# Substitutions in a helical minibinder against a Mesorhizobium antitoxin-domain protein

The starting design was an 85-residue, three-helix minibinder, modelled with its second and third helices against the target, the Antitoxin Xre/MbcA/ParS-like middle domain-containing protein from Mesorhizobium.

Target sequence: MTRSRLADVATMRLEDWAGAVAGPTYLEENLQIPRSTLHRWQKRNQVIALRRGLGRHVFPLAQFVDGRPVAGIPEVFALAKQPRLAWSWLVRPSPYLEGSVPINLLRRDLVEDVVIAARRSFYLNIGRTRESSLGAPGRTLFQQPAP

Starting binder: SSEEREELLREFEEIKEAFERFLKEDDDVDDEDKEYLKELFQFIKYMFGLYEEGEEGDSEEERRFLRKAFQEMREELEEAKRARR

Predicted complex (target, then binder):
């Protein structure tokens, strides 16, 4: 019996770390976002799309306010260089924001603070080998949404 | 504990080796699927790096998150190997 799913109780799903996600049909029907608009936003890095398994893209819902993407996503994406890294940073408490969760600040239009924090976070970590613990602020607790 | 950190390190190294071998052995995997697996591995590597850096952040919650991420990677690699056929 080597089924790894059973050995670990559960595998990670996007919702376990990314929060609520939805596909294009949901966004069109419930947020009034046409598929062509969503596609354009994705190509311009104005929204984060995450791949679920080997074929589908889904969109974290927290990035939308009043049917539009929050400002600041393109700047964070430019630093993270890929969707999973960008979104994972946006949904975790940041030591550079006094433990605040960046996406919650973007939802309040506090873009400049978030972009500054992203620069500090990604500049120190992107494109580097693992550095010693002495080189980074070592005080922010991992915070996960309640299961 | 340092035993749990050592075990997570071993698990991460196993995932890294499995991914690297997957990339070397066969190019029949769809480009979009290959890109997805690269993104997933880079995500896991980034999260594991944060765990290793944050010594005061070595919580049971973070270890549990990493174990789930490692398991997801194992399953996705197996799925991609089957999809090659």
């Amino acid at each position: 019996m080597t089924r790894s799913r059973l050995a670990d109780v559960a595998t990670m799903r996007l919702e376990d770390w990314a929060g609520a996600v939805a596909g294009p049909t949901y966004l069109e029907e419930n947020l009034q976002i046409p598929r062509s608009t969503l596609h354009r936003w994705q190509k311009r890095n104005q929204v984060i799309a995450l791949r679920r398994g080997l074929g589908r893209h889904v969109f974290p819902l927290a990035q939308f306010v009043d049917g539009r993407p929050v400002a600041g996503i393109p700047e964070v994406f430019a630093l993270a260089k890929q969707p999973r890294l960008a979104w994972s940073w946006l949904v975790r408490p940041s030591p550079y924001l006094e433990g605040s969760v960046p996406i919650n600040l973007l939802r309040r239009d506090l873009v400049e603070d978030v972009v500054i924090a992203a620069r500090r976070s990604f500049y120190l970590n992107i494109g580097r080998t693992r550095e010693s613990s002495l080189g980074a602020p070592g005080r922010t607790l991992f915070q996960q949404p309640a299961p | 504990s340092s035993e749990e950190r050592e075990e997570l390190l071993r698990e991460f190294e196993e995932i890294k080796e499995a991914f690297e071998r997957f990339l070397k052995e066969d190019d029949d995997v769809d480009d979009e699927d290959k890109e997805y697996l690269k993104e997933l591995f880079q995500f896991i590597k980034y999260m594991f790096g944060l765990y290793e850096e944050g010594e005061e952040g070595d919580s049971e919650e973070e270890r549990r998150f990493l174990r789930k991420a490692f398991q997801e990677m194992r399953e996705e690699l197996e799925e991609a190997k089957r999809a090659r056929r």

Helix 2 ran from the target's Arg51 and Leu54 past Gln82, Arg84, Leu85 and Ser88 to Arg92. Helix 3 lay along the target's Thr11, Met12 and Trp17 and also reached Gly53, Leu54 and Arg92. All structures and changes in binding were computational predictions, unconfirmed by measurement. Each mutant was compared with its parent, the best design up to that point.

## 1. A83E

Binder Ala83, in helix 3, had no stable partner on the target. With glutamate there, computed binding went down. The binder shifted, its Tyr36 gaining a hydrogen bond to target Arg84, while Glu83 only grazed target Leu54. A carboxylate may have been a poor neighbour for that leucine.

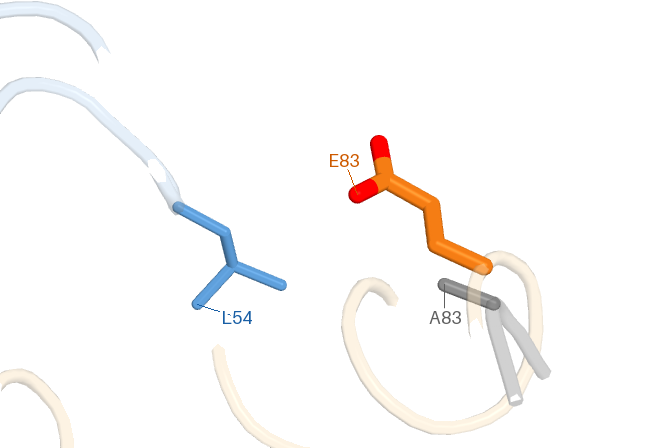
A83E beside target Leu54, with the old side chain gray, the new one orange and target residues blue. Throughout, dashed lines are the polar contacts of just the one model drawn; the description keeps to bonds found in a majority of the models.

## 2. E55A

Glu55, in a binder loop, made no lasting contact. The mutant was about level with the parent by the score and was not kept. Although the binder moved, alanine found no partner either, suggesting that this side chain mattered little in that arrangement.

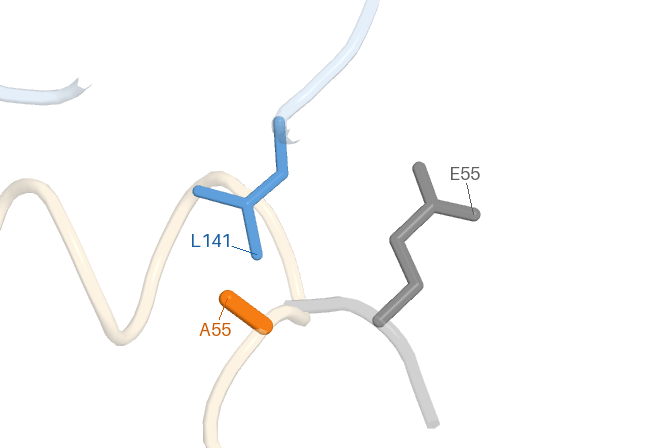
E55A near target Leu141, with the old binder superposed on the new pose.

## 3. F43A

Binder Phe43, in helix 2, rested against target Arg84 and Ser88. The alanine mutant was expected to be a far weaker binder and could not be placed reliably. Removing the ring probably emptied a central part of the interface that a methyl group could not fill.

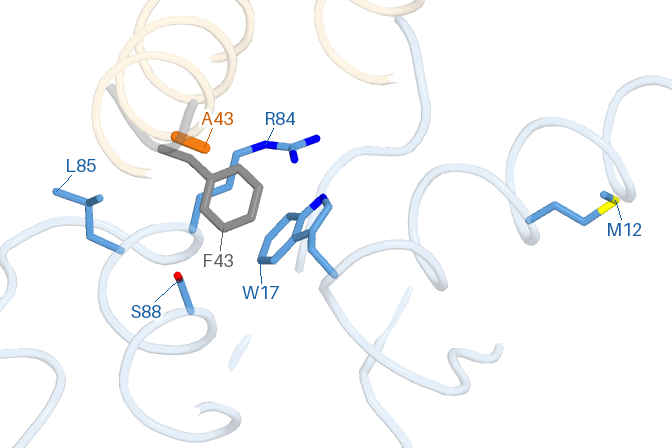
F43A among target Met12, Trp17, Arg84, Leu85 and Ser88.

## 4. Y46F + F65Y + A69P + Q71F

Binder Tyr46 lay against target Leu85. In helix 3, Phe65 covered target Met12 and Trp17, while Ala69 and Gln71 brushed Met12 and Thr11, respectively. Computed binding fell sharply, and no dependable complex emerged. A mid-helix proline, which breaks backbone hydrogen bonding, was the obvious suspect, though it was not tested alone.

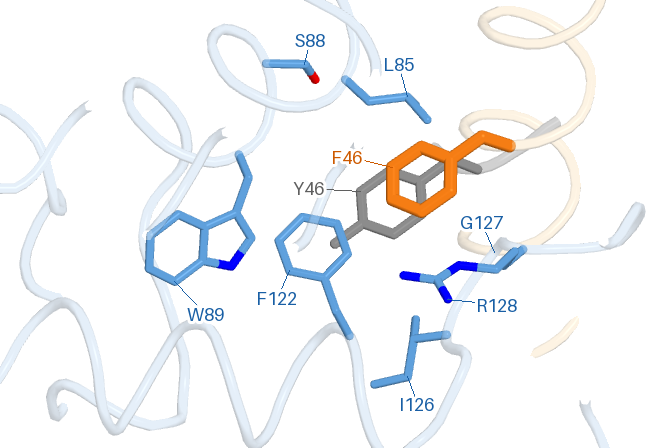
Y46F with target Leu85, Ser88, Trp89 and Phe122.

## 5. Y36A + E76N

Binder Tyr36, in helix 2, spanned target Arg51, Gly53 and Leu54, and Glu76, in helix 3, met Gly53. This mutant was superior by the score and became the parent. Ala36 retained Arg51, and Asn76 touched both Gly53 and Leu54. As the binder resettled, its Glu32 formed a salt bridge with Arg51 and its Leu37 reached Leu54. Smaller side chains may have let the helices close around this target loop, but the two contributions could not be separated.

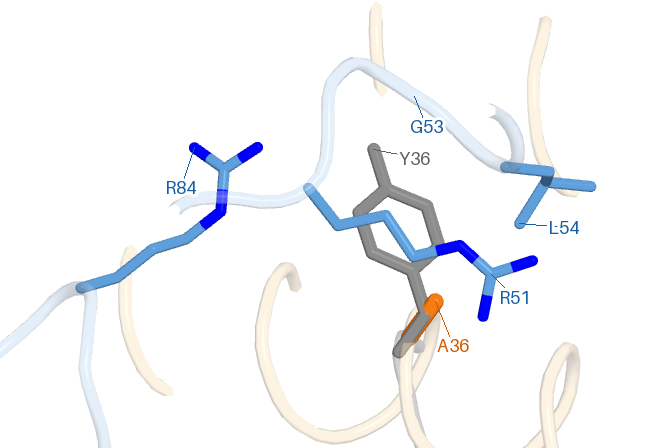
Y36A with target Arg51, Gly53, Leu54 and Arg84.

## 6. F19Y + E32D + Q42S + E56Y

Binder Glu32 held target Arg51 through a salt bridge and a backbone hydrogen bond, and Gln42 skimmed target Gln82 and Leu85. Phe19, in helix 1, and the loop residue Glu56 had no steady partners. Computed binding went up, and all four substitutions were carried forward. Tyr19 stayed out of contact, while Asp32, Ser42 and Tyr56 only brushed target Arg51, Gln82 and Arg92, respectively. The repositioned binder brought Ala36 onto Leu54 but lost a backbone hydrogen bond to target Met12. These contacts did not explain the gain.

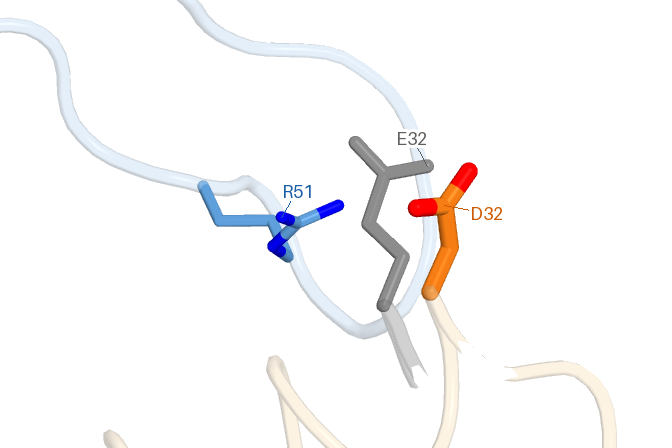
E32D beside target Arg51.

## 7. E39Y + F43P

In helix 2, Glu39 lightly touched target Arg51 and Gln82, and Phe43 sat against Arg84, Leu85 and Ser88. The mutant was far inferior by the score, with no trustworthy binding geometry. Proline removed the ring and probably distorted the helix, consistent with F43A, though Tyr39 may have contributed.

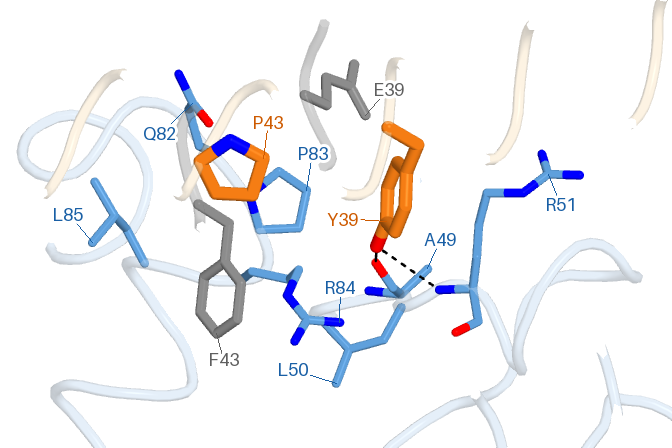
E39Y and F43P with target Arg51, Gln82, Arg84 and Leu85.

## 8. D33E + E72S

Binder Asp33 leaned on target Leu54, and Glu72, in helix 3, formed a salt bridge with target Arg84. A much weaker binder was expected from this pair, and its placement was uncertain. Serine, short and neutral, could not replace that salt bridge, a plausible cause, although lengthening residue 33 might also have hurt.

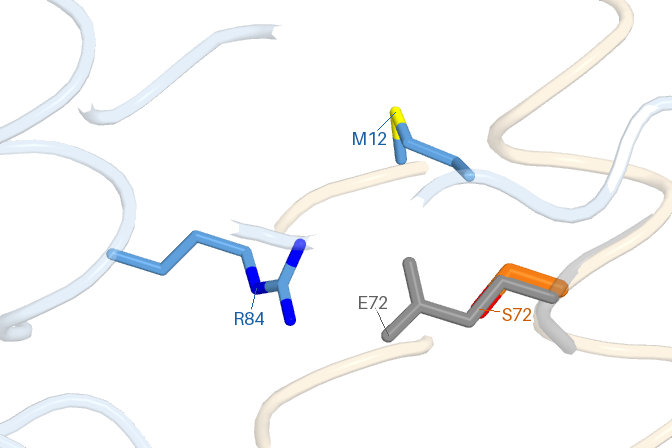
E72S near target Met12 and Arg84, with the mutant laid onto the parent's pose.

## 9. A80I

Ala80, in helix 3, just reached target Leu54. Isoleucine was inferior by the score. It made fuller contact with Leu54, but the binder moved and its Ala36 and Leu37 lost that same leucine. The branched side chain apparently displaced existing packing.

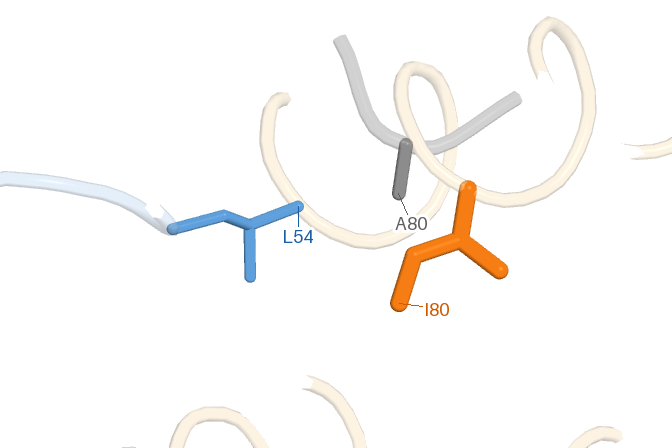
A80I beside target Leu54.

## 10. Q71H + E72L

Binder Gln71 grazed target Val9, next to Glu72 and its salt bridge to target Arg84. Computed binding dropped steeply, leaving no credible docked model. Both mutants lacking Glu72 had now fared badly, which suggested a need for its charge, although each carried a second substitution.

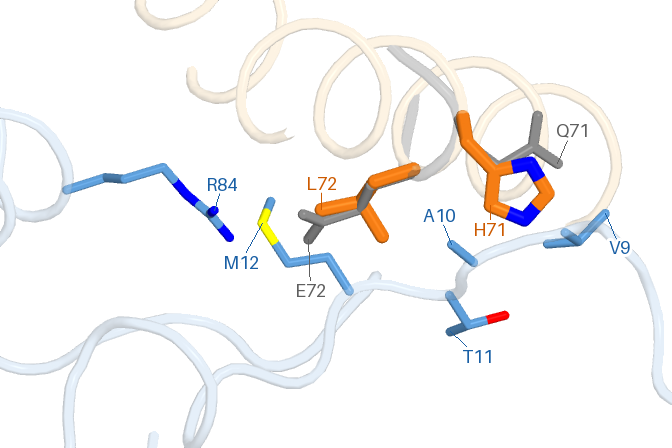
Q71H and E72L near target Val9, Met12 and Arg84, with the mutant laid onto the parent's pose.

## 11. E75L + E79H

In helix 3, Glu75 hydrogen-bonded to target Thr11 and Glu79 lay against target Leu54. The mutant was expected to be a weaker binder. In the altered arrangement, His79 kept Leu54 but Leu75 touched nothing consistently. Leucine's side chain cannot hydrogen-bond, which may account for some of the loss.

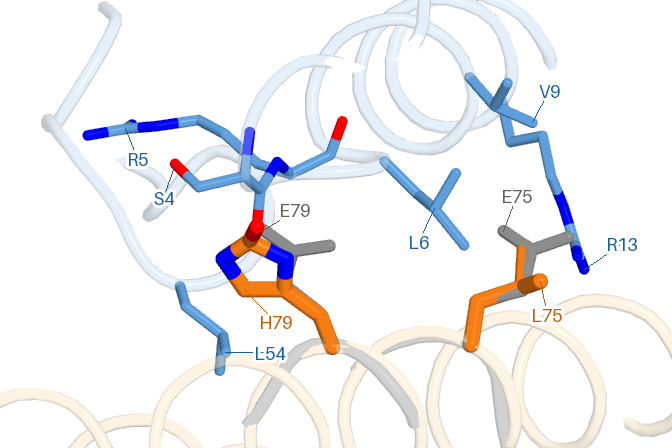
E75L and E79H with target Val9, Arg13 and Leu54, the old binder superposed on the new pose.

## 12. Y46S

Tyr46, in helix 2, contacted target Leu85, Leu124 and Asn125. Computed binding went up with serine, giving a new parent. Ser46 kept Leu85 and hydrogen-bonded to target Gln82, and the binder shifted so that its Phe43 gained a backbone hydrogen bond to Gln82 too. A small hydroxyl side chain seemed to let the helix seat better against this polar residue.

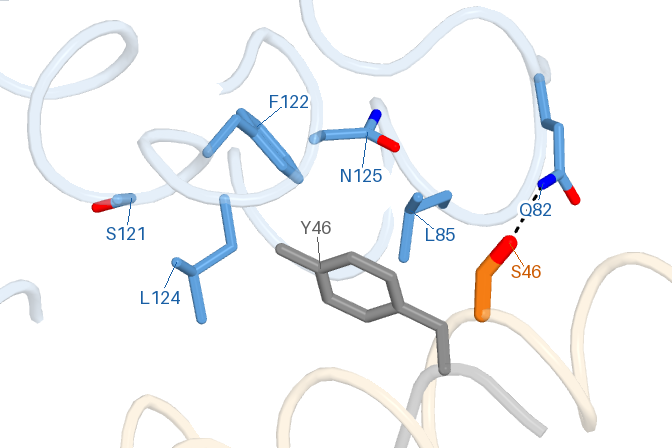
Y46S with target Gln82, Leu85, Leu124 and Asn125.

## 13. E62F + K68F + E75Q + E79M

Along helix 3, Lys68 lay on target Met12 and Glu79 on Leu54, while Glu62 skimmed Arg92 and Glu75 skimmed Ala10 and Thr11. By the score, the combination was inferior. The binder moved, with Phe62 against Arg92 and Phe68 across target Met12, Arg13 and Trp17, but Gln75 disengaged and Met79 scarcely reached Leu54. The added aromatic contact perhaps failed to repay the loosening further along the helix.

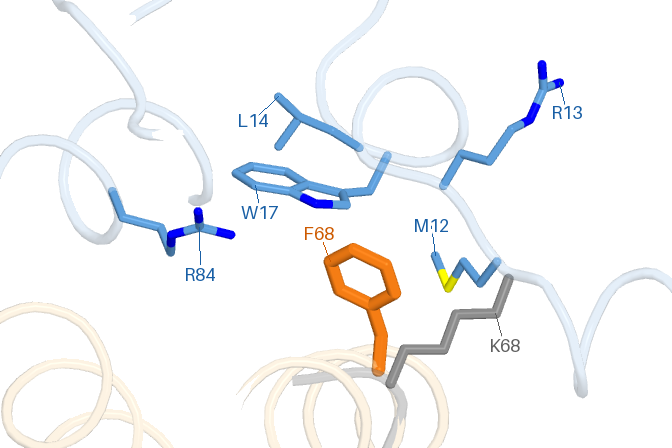
K68F with target Met12, Arg13 and Trp17, the old binder superposed on the new pose.

## 14. D26N + A83R

Neither Asp26, in a binder loop, nor Ala83 touched the target consistently. The mutant was expected to be a stronger binder, and both substitutions were kept. Asn26 remained out of contact, whereas Arg83 lay against target Leu54. Arginine's long aliphatic stem may have covered the leucine as the shorter glutamate had not, though D26N could have helped indirectly.

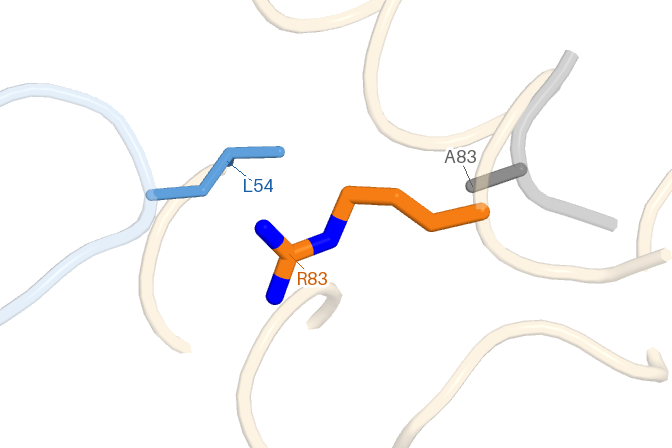
A83R beside target Leu54.

## 15. F65L + R67F

Binder Phe65 covered target Met12 and Trp17, while Arg67 had no regular partner. Computed binding went down. Leu65 retained only Trp17, and Phe67 met target Arg5 and Val9. The binder moved and gained a salt bridge to Arg5, but its Phe43 lost target Ser88 and its Glu55 lost a hydrogen bond, absent at the start, to target Tyr96. New peripheral contacts may have come at the expense of central ones.

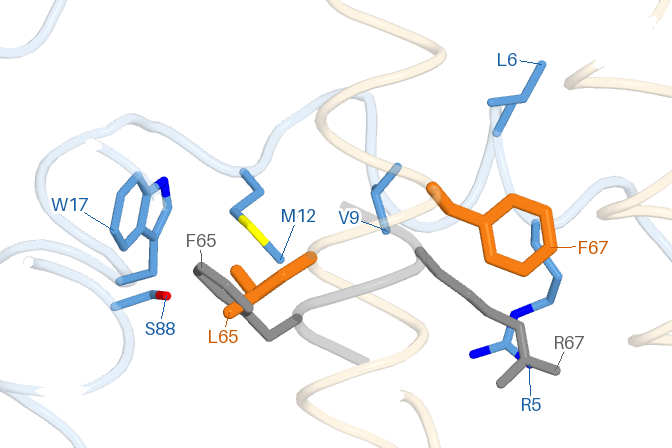
F65L and R67F with target Arg5, Val9, Met12 and Trp17.

## 16. D32P + S46N + F70Y + E75I

Binder Ser46 hydrogen-bonded to target Gln82 and touched Leu85, and Glu75 hydrogen-bonded to target Thr11. Asp32 brushed target Arg51, and Phe70 had no stable contact. This mutant was far inferior by the score. Pro32 and Tyr70 engaged nothing, Asn46 only grazed target Gln82 and Leu141, and Ile75 grazed Ala10 and Thr11. The displaced binder also lost its Phe43 contact with Ser88 and its Glu55 bond to Tyr96. The missing hydrogen bonds probably mattered, but no single substitution could be blamed.

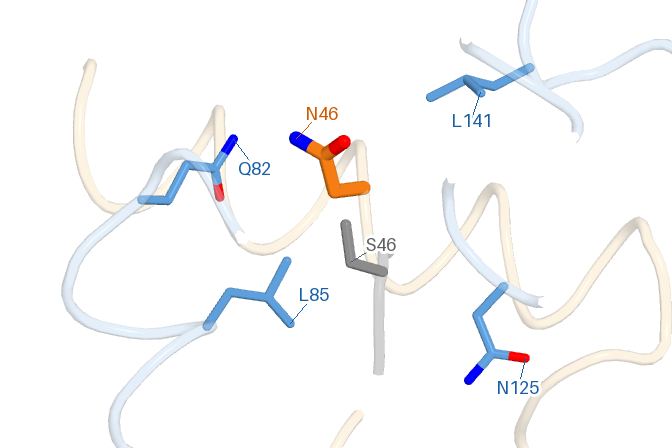
S46N with target Gln82, Leu85, Asn125 and Leu141.

## The final design

Mutant 14 was the best overall, carrying F19Y + D26N + E32D + Y36A + Q42S + Y46S + E56Y + E76N + A83R. It was expected to be a far stronger binder than the starting design, and its interface was modelled with confidence.

Final binder: SSEEREELLREFEEIKEAYERFLKENDDVDDDDKEALKELFSFIKSMFGLYEEGEYGDSEEERRFLRKAFQEMRENLEEAKRRRR

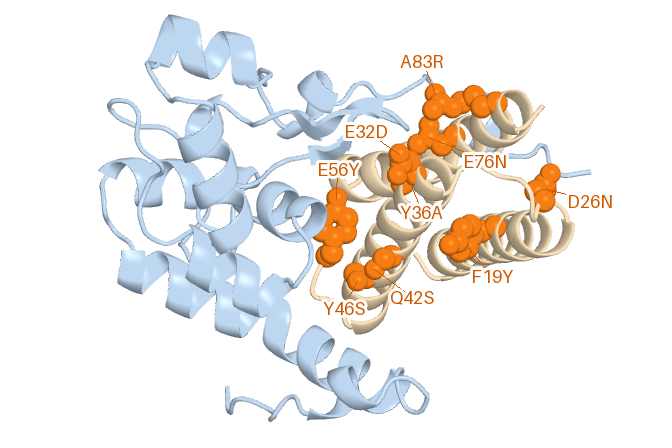
The final complex, with the target pale blue, the binder pale orange and side chains differing from the start as orange spheres.

## What this target wants

The predictions favored an aromatic ring at binder position 43, against target Arg84, Leu85 and Ser88, and serine at 46, hydrogen-bonded to Gln82. Evidence from combined substitutions also supported phenylalanine at 65 over target Met12 and Trp17, glutamate at 72 opposite Arg84, and a hydrogen-bonding glutamate at 75 for Thr11. In the final model, binder Ser42 also bonded to Gln82, Glu55 bonded to Tyr96, and Glu39 and Glu61 paired with target Arg51 and Arg92, respectively.

Around target Leu54, the predictions favored a close fit, with compact binder residues at 36, 76 and 80, Leu37 alongside and a long arginine at 83. They disfavored isoleucine at 80, glutamate at 83, and combinations that put proline in the contacting helices or traded polar anchors for hydrophobic side chains.